Researcher: The target is a pectinesterase inhibitor domain-containing protein from asterids: MARPSLRLLSLTLFILYSADITKSTVPTNFIEASCSATRHPELCVKSLSIHANAIQKNPYILTQTALTVSLALAESTKANMLKLTSIKGLKAPEYGALKDCLDQIDDSVDRLSQSIREIEKLSEAQGEDFMWHKSNVQTWSSSALTDIKTCEEGFSGQTLDGKIKASVQGQVTNVEQLISNALALIKQCEAKH

The starting nanobody, numbered sequentially: QVQLVESGGGLVQAGGSLRLSCAVSGRTRRIDAMGWFRQAPGKEREFVATISASGGYALYADSVKGRFTISRDTAKNMVFLQMNSLKIEDTALYYCAVPKPRGPFDPRGPSDYGYWGQGTQVTVSS

In silico complex, binder last:
């Protein structure tokens, strides 16, 4: 059974509850076409299609939404790891891996937040300013991805196998995949004339 | 903490060239840009140029475009300002600066830069 994050599971239940009578009539063709170039296109479509009304055909809102979904899961993952640092019977290597990963996720959350704010400036920019803001969004989002990959690597290896690793590994991988998809969508943004 | 030390200022005749250097030390991991600002006597500190963390993108004040070039050496944690075709109006105290590590960042706005050097004087004579 897939282990959806608490945040993603809560969002899925909320959307099903809120939209059980009506389905979105906004086509998802723009989202599907944009997601086709990502490394995880099925996840990309699934994570963004529930926001189709807000996105419409706007590539800046699409990209900002992708980063926002990534941020939400990163925050949920951080909260889960914080709770785990206090459980009884936590082994010293598990505590060390959690603490190291919490440092990485904290930086990742900050970098994602930076990127989300910069998208607004990017959507209004032209010429050299556009290239400046796009470079910022790409650099900061790439840094956020590297942070998550470092966290994931910190749980690699069989010496950490156990309930702690099992409870966080899926969330960390999902955050990585969401940020990777967002980066691909950022690369698609082009200046208006 | 980040420390910045400017050098390379001096007296130069109008039309001449000068190259400013800024050595950056301390906690350099989270440097999102490096900028040059200047302040003439009795005036507010004004933007001159900034370069992205990667070194691939630069922004310039209109008054210096085509005459000044910002560059960086990432391996040495240095940033440079090559100033050509200097004018009397370029006379100022030149500051190297880096942005605050978190929060909003306007690359042209001095209020968003949190770490500053002491400045190096550039004086352009006729």
């Amino acid at each position: 059974m897939a282990r959806p994050s608490l945040r993603l599971l809560s969002l899925t239940l909320f959307i099903l509850y809120s939209a059980d009578i009506t389905k979105s009539t906004v086509p998802t063709n723009f989202i599907e076409a944009s997601c086709s170039a990502t490394r995880h296109p099925e996840l990309c479509v699934k994570s963004l299609s529930i926001h189709a009304n807000a996105i419409q055909k706007n590539p800046y809102i699409l990209t900002q939404t992708a980063l926002t979904v990534s941020l939400a899961l990163a925050e949920s993952t951080k909260a889960n790891m914080l709770k785990l640092t206090s459980i009884k019977g936590l082994k010293a290597p598990e505590y060390g891996a959690l603490k190291d990963c919490l440092d990485q996720i904290d930086d990742s959350v900050d970098r994602l937040s930076q990127s989300i704010r910069e998208i607004e400036k990017l959507s209004e920019a032209q010429g050299e300013d556009f290239m400046w803001h796009k470079s910022n969004v790409q650099t900061w989002s790439s840094s956020a991805l590297t942070d998550i990959k470092t966290c994931e690597e910190g749980f690699s290896g069989q010496t950490l196998d156990g309930k702690i690793k099992a409870s966080v590994q899926g969330q960390v991988t999902n955050v990585e995949q969401l940020i990777s998809n967002a980066l691909a969508l950022i690369k698609q943004c082009e200046a208006k004339h | 903490q980040v420390q910045l030390v400017e050098s390379g200022g001096g007296l130069v005749q109008a039309g001449g060239s000068l190259r400013l250097s800024c050595a950056v030390s301390g906690r350099t991991r989270r440097i999102d840009a490096m900028g040059w600002f200047r302040q003439a006597p009795g005036k507010e500190r004004e933007f001159v140029a900034t370069i992205s963390a990667s070194g691939g993108y630069a922004l310039y004040a209109d008054s210096v475009k085509g005459r000044f070039t910002i560059s960086r050496d990432t391996a040495k944690n240095m940033v440079f300002l090559q100033m050509n075709s200097l004018k009397i109006e370029d006379t100022a105290l030149y500051y190297c600066a880096v942005p605050k590590p978190r929060g909003p960042f306007d690359p042209r706005g001095p209020s968003d830069y949190g770490y500053w050097g002491q400045g190096t004087q550039v004086t352009v004579s006729s």

The structures and binding effects discussed here, however plausible, are computed rather than measured.

Binder L59, in CDR2, rests against target E128 and W132. Is L59→Y predicted to be deleterious to binding?

Modeller: Yes, severely. No reliable binding pose emerges. Perhaps tyrosine's ring is hard to accommodate with the neighbouring residues unchanged.

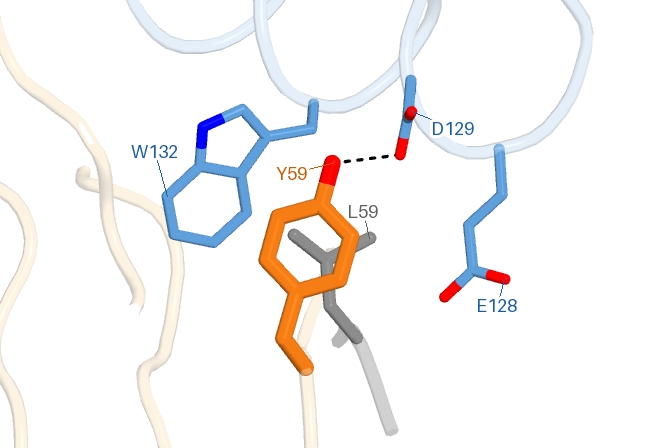
L59→Y near target E128, D129 and W132, with the old side chain gray, the new orange and the target blue. Here and below, any dashes link polar atoms that lie close in one sampled model; the text follows the consensus of the predictions, so the two can differ.

Researcher: Binder D32, in CDR1, salt-bridges target R111, hydrogen-bonds to Q114 and touches W140; CDR3's P107 lies against W132. Should we expect D32→Y/P107→D to be a downgrade from the baseline?

Modeller: Yes, a large predicted downgrade, with no dependable pose. Losing a charge pair or putting an acid against tryptophan could each be responsible.

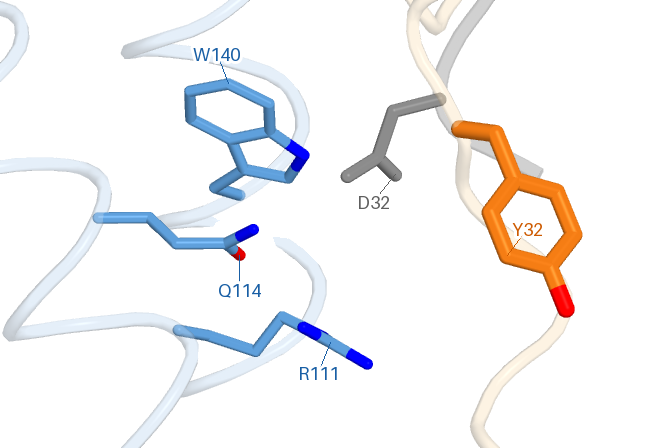
D32→Y beside target R111, Q114 and W140.

Researcher: CDR2's Y57 contacts target M131 and S135, while L59 meets E128 and W132. Evaluate Y57→N/L59→Y: better binder, worse or equivalent?

Modeller: Equivalent in the predictions, so the baseline stays. N57 touches M131 and W132; Y59 keeps leucine's partners and hydrogen-bonds to D129. Since L59→Y alone fares badly, shrinking residue 57 may make room for it.

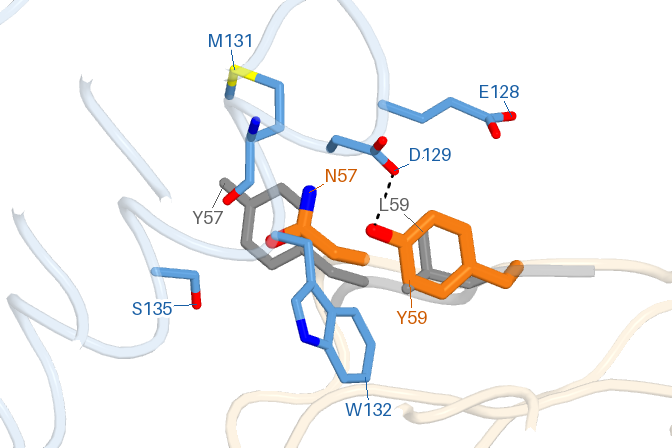
Y57→N/L59→Y with target E128, D129, M131, W132 and S135.

Researcher: CDR3's R102 forms a salt bridge with target D110. Does R102→N represent a predicted improvement?

Modeller: No; modelled binding is neither better nor worse. Asparagine only grazes D110, Q114 and R117. The bridge seems dispensable, perhaps because binder R30 also pairs with D110.

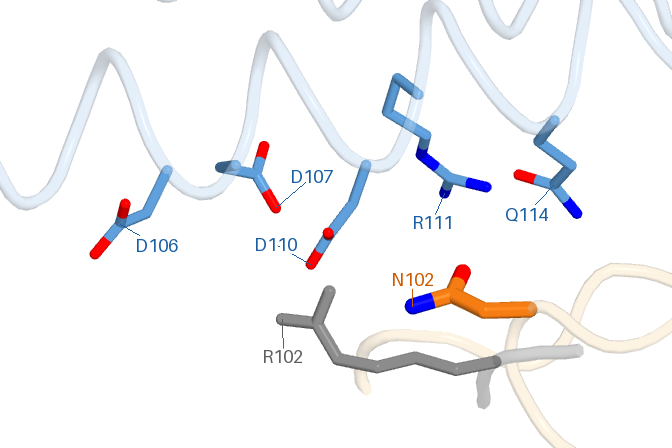
R102→N near target D107, D110, R111 and Q114.

Researcher: CDR2's S52 sits against target W132. Predict the direction in which S52→T shifts affinity.

Modeller: Downward; affinity likely drops. Threonine still touches W132, and binder S54 gains a hydrogen bond to T139, but Y57 loses target S135. The extra methyl may nudge the loop aside.

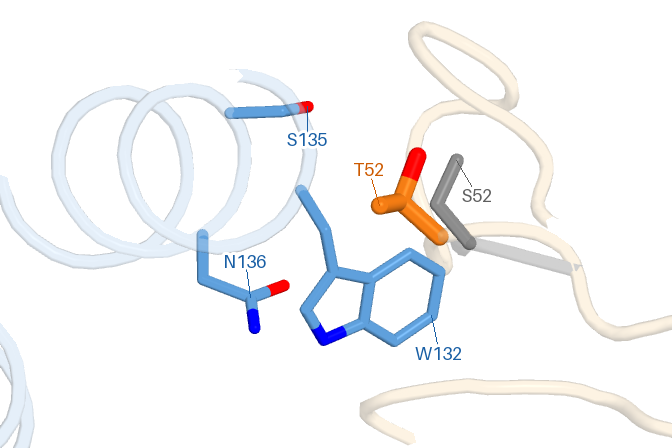
S52→T beside target W132, S135 and N136.

Researcher: Besides S52 on target W132, CDR2 has S54 brushing S135. True or false: S52→L/S54→A would outperform the baseline.

Modeller: False; it is predicted to underperform badly, with no convincing pose. Crowding at 52 would fit the threonine result, though the alanine's share is unknown.

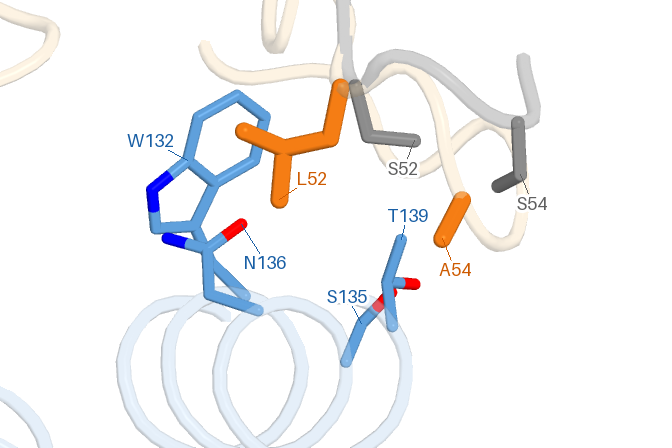
S52→L/S54→A overlaid on the baseline pose, near target W132, S135, N136 and T139.

Researcher: CDR2's I51 makes only glancing contact with target W132. Is I51→T deleterious?

Modeller: No, it is predicted to be neutral and is not kept. Threonine is just as marginal to W132, so this side chain probably contributes little there.

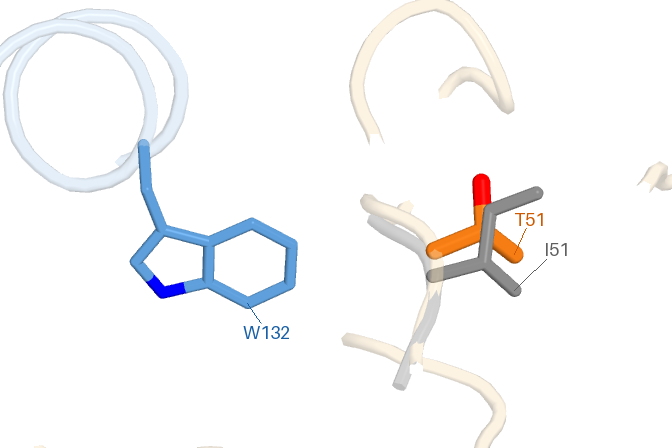
I51→T beside target W132.

Researcher: CDR1's A33 lies on target W132, and CDR2's S54 skims S135. Should A33→P/S54→K be considered a downgrade?

Modeller: No, a predicted upgrade, and the new baseline. P33 reaches both W132 and W140, while K54 merely grazes T139. The backbones of binder I31 and A53 gain hydrogen bonds to W140 and N136, and A53 meets T139. Binder R30 loses its bridge to D107, and D32 loses R111 and W140. Proline's rigid, nonpolar ring plausibly suits the tryptophans, but neither substitution is tested alone.

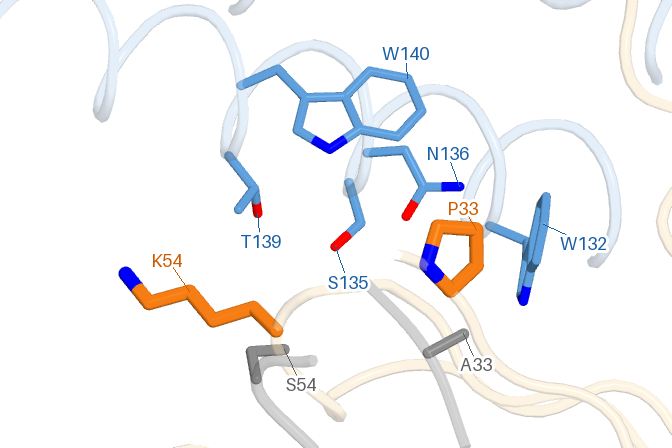
A33→P/S54→K with target W132, S135, N136, T139 and W140.

Researcher: In CDR3, P104 brushes target K121 and F105 presses against W132. Evaluate P104→S/F105→D: better, worse or equivalent?

Modeller: A much worse binder, as modelled. S104 still skims K121, but D105 finds no lasting partner. Trading an aromatic ring for a charge probably sacrifices hydrophobic packing, and losing proline may loosen the loop.

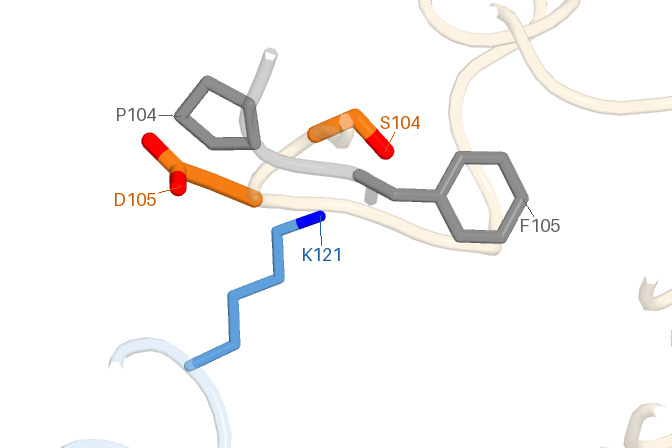
P104→S/F105→D near target K121, with the old binder overlaid on the new pose.

Researcher: Does F105→A alone, removing that ring from target W132, represent an improvement?

Modeller: No, a predicted regression. Alanine only grazes K121 and H133. Binder P104 moves against W132 but apparently cannot compensate, suggesting that 105 needs nonpolar bulk.

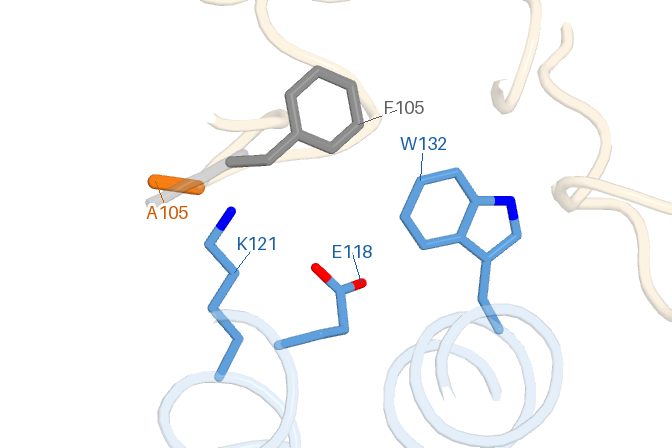
F105→A with target E118, K121 and W132.

Researcher: Binder L59 now contacts target E128, D129 and W132. Which way does L59→M shift affinity?

Modeller: Downward; affinity likely drops sharply. Methionine keeps D129 and W132 but loses E128. Binder R30 and D32 regain their bridges, while I31's backbone bond to W140 disappears. Leucine's branched shape may seat the binder better, though these shifts hardly explain so large a fall.

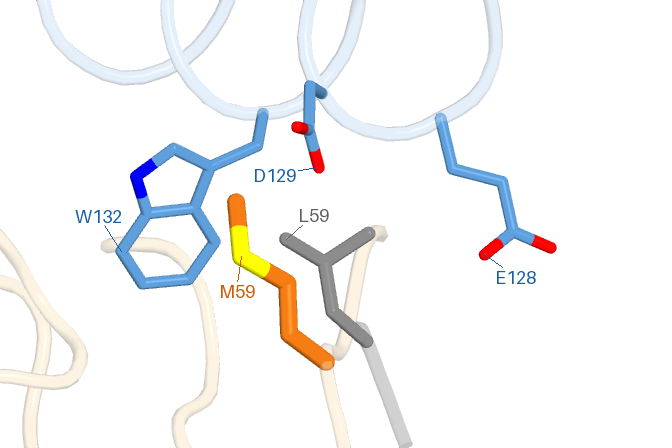
L59→M beside target E128, D129 and W132.

Researcher: CDR1's R30 salt-bridges target D110 and lies against the like-charged R111; L59 touches E128, D129 and W132. True or false: R30→Q/L59→N would outperform the baseline.

Modeller: False; it is expected to fall far short, and no trustworthy pose appears. The lost charge pair, the lost leucine packing or both could be responsible.

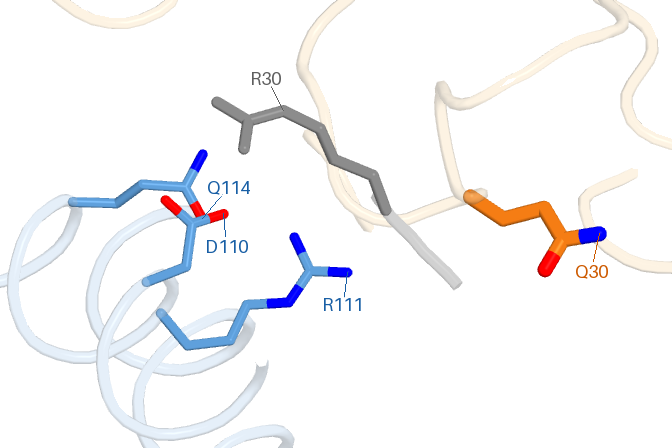
R30→Q overlaid on the baseline pose, near target D110, R111 and Q114.

Researcher: Binder Y57 covers target M131, W132 and S135, next to L59's patch. Is Y57→R/L59→F deleterious?

Modeller: Yes, strongly so in the predictions, which yield no settled pose. A ring at 59 may again be crowded by a large neighbour at 57, although the new charge could also matter.

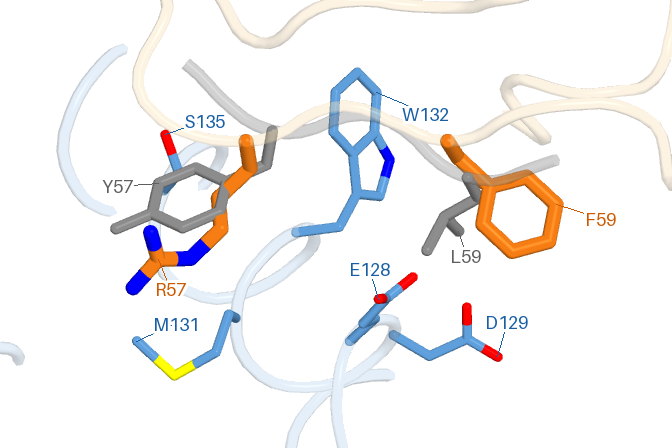
Y57→R/L59→F with target E128, D129, M131, W132 and S135.

Researcher: CDR2's G56 has no stable contact with the target. Should G56→D be considered a downgrade?

Modeller: No, a predicted upgrade, which becomes the baseline. Aspartate hydrogen-bonds to target S135, and binder P33 gains contact with N136. A short carboxylate seems well placed to accept a bond from the serine hydroxyl.

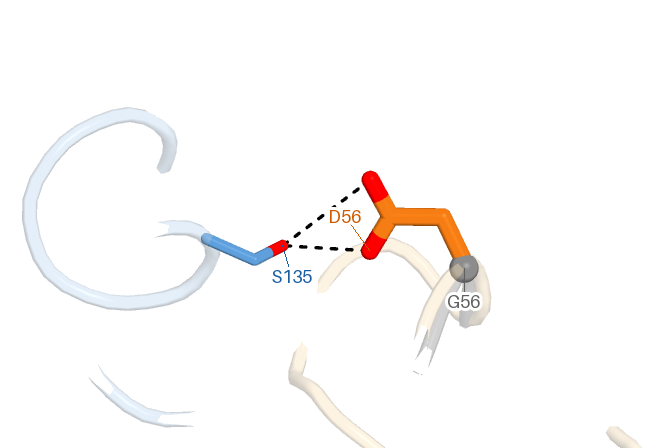
G56→D beside target S135.

Researcher: Binder D56 now holds that bond to target S135. Evaluate D56→Y: better, worse or equivalent?

Modeller: A worse binder, by prediction. Tyrosine makes no persistent contact, and P33 loses target N136, although binder K54 settles against T139. This suggests that 56 benefits from the hydrogen bond rather than from bulk.

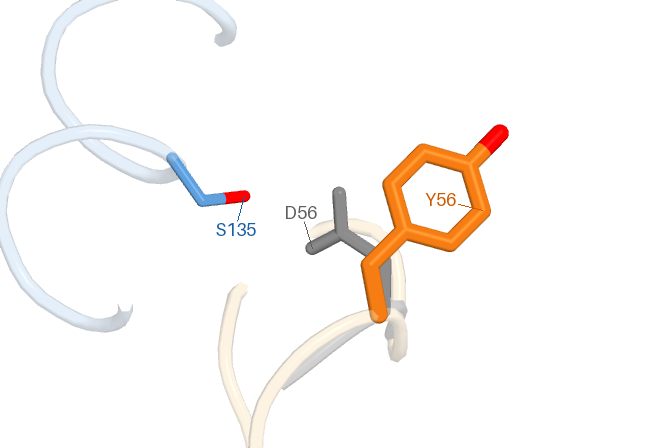
D56→Y beside target S135.

Researcher: In CDR3, binder D106 skims target K121, and binder P107 rests on W132 and H133. Does D106→G/P107→A represent an improvement?

Modeller: Yes, a predicted improvement, and both substitutions are kept. G106 grazes K121, W132 and H133, while A107 stays on W132. Binder F105 leaves W132, packs against W140 and gains a backbone hydrogen bond to E118; framework K65 loses its bridge to E128. A more flexible loop may let F105 resettle, but the two substitutions' effects cannot be separated.

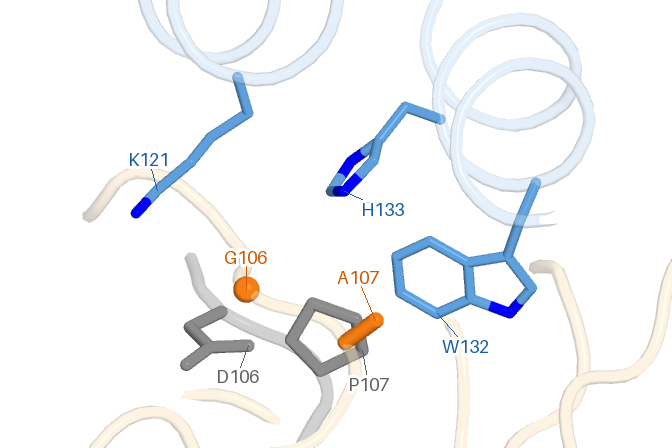
D106→G/P107→A with target K121, W132 and H133.

Researcher: Which design comes out best overall?

Modeller: The mutant carrying A33→P/S54→K/G56→D/D106→G/P107→A, predicted to bind far better than the start, with a confidently modelled interface: QVQLVESGGGLVQAGGSLRLSCAVSGRTRRIDPMGWFRQAPGKEREFVATISAKGDYALYADSVKGRFTISRDTAKNMVFLQMNSLKIEDTALYYCAVPKPRGPFGARGPSDYGYWGQGTQVTVSS

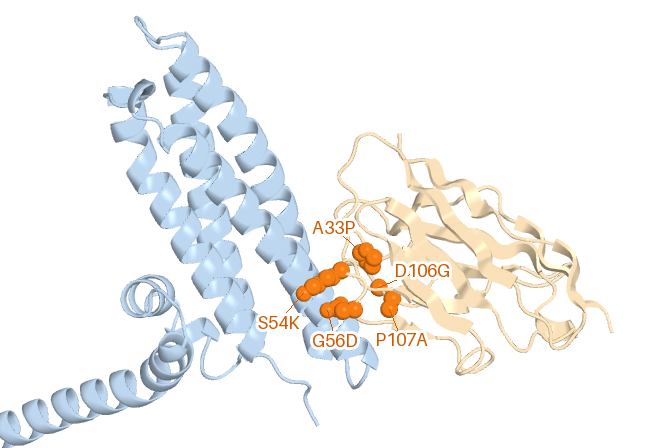
The final complex, target pale blue and binder pale orange, with side chains that differ from the start as orange spheres.

Researcher: What does this target want from a binder?

Modeller: The predictions favor covering the two tryptophans on its helical face. Binder P33, T50, Y57, L59 and A107 gather on target W132, while I31, P33 and F105 cover W140. They favor a small residue at 52, nonpolar bulk at 105 and leucine at 59, where tyrosine is tolerated only alongside N57. P33 with K54, and G106 with A107, are supported as pairs.

Around that core, they favor aspartate at 56 for target S135, and the best design has backbone hydrogen bonds to E118, N136 and W140. Salt bridges seem more negotiable: R102's is dispensable, and others disappear as predicted binding improves. The predictions argue against enlarging 52, putting tyrosine at 56, removing the ring at 105 or replacing L59 on its own.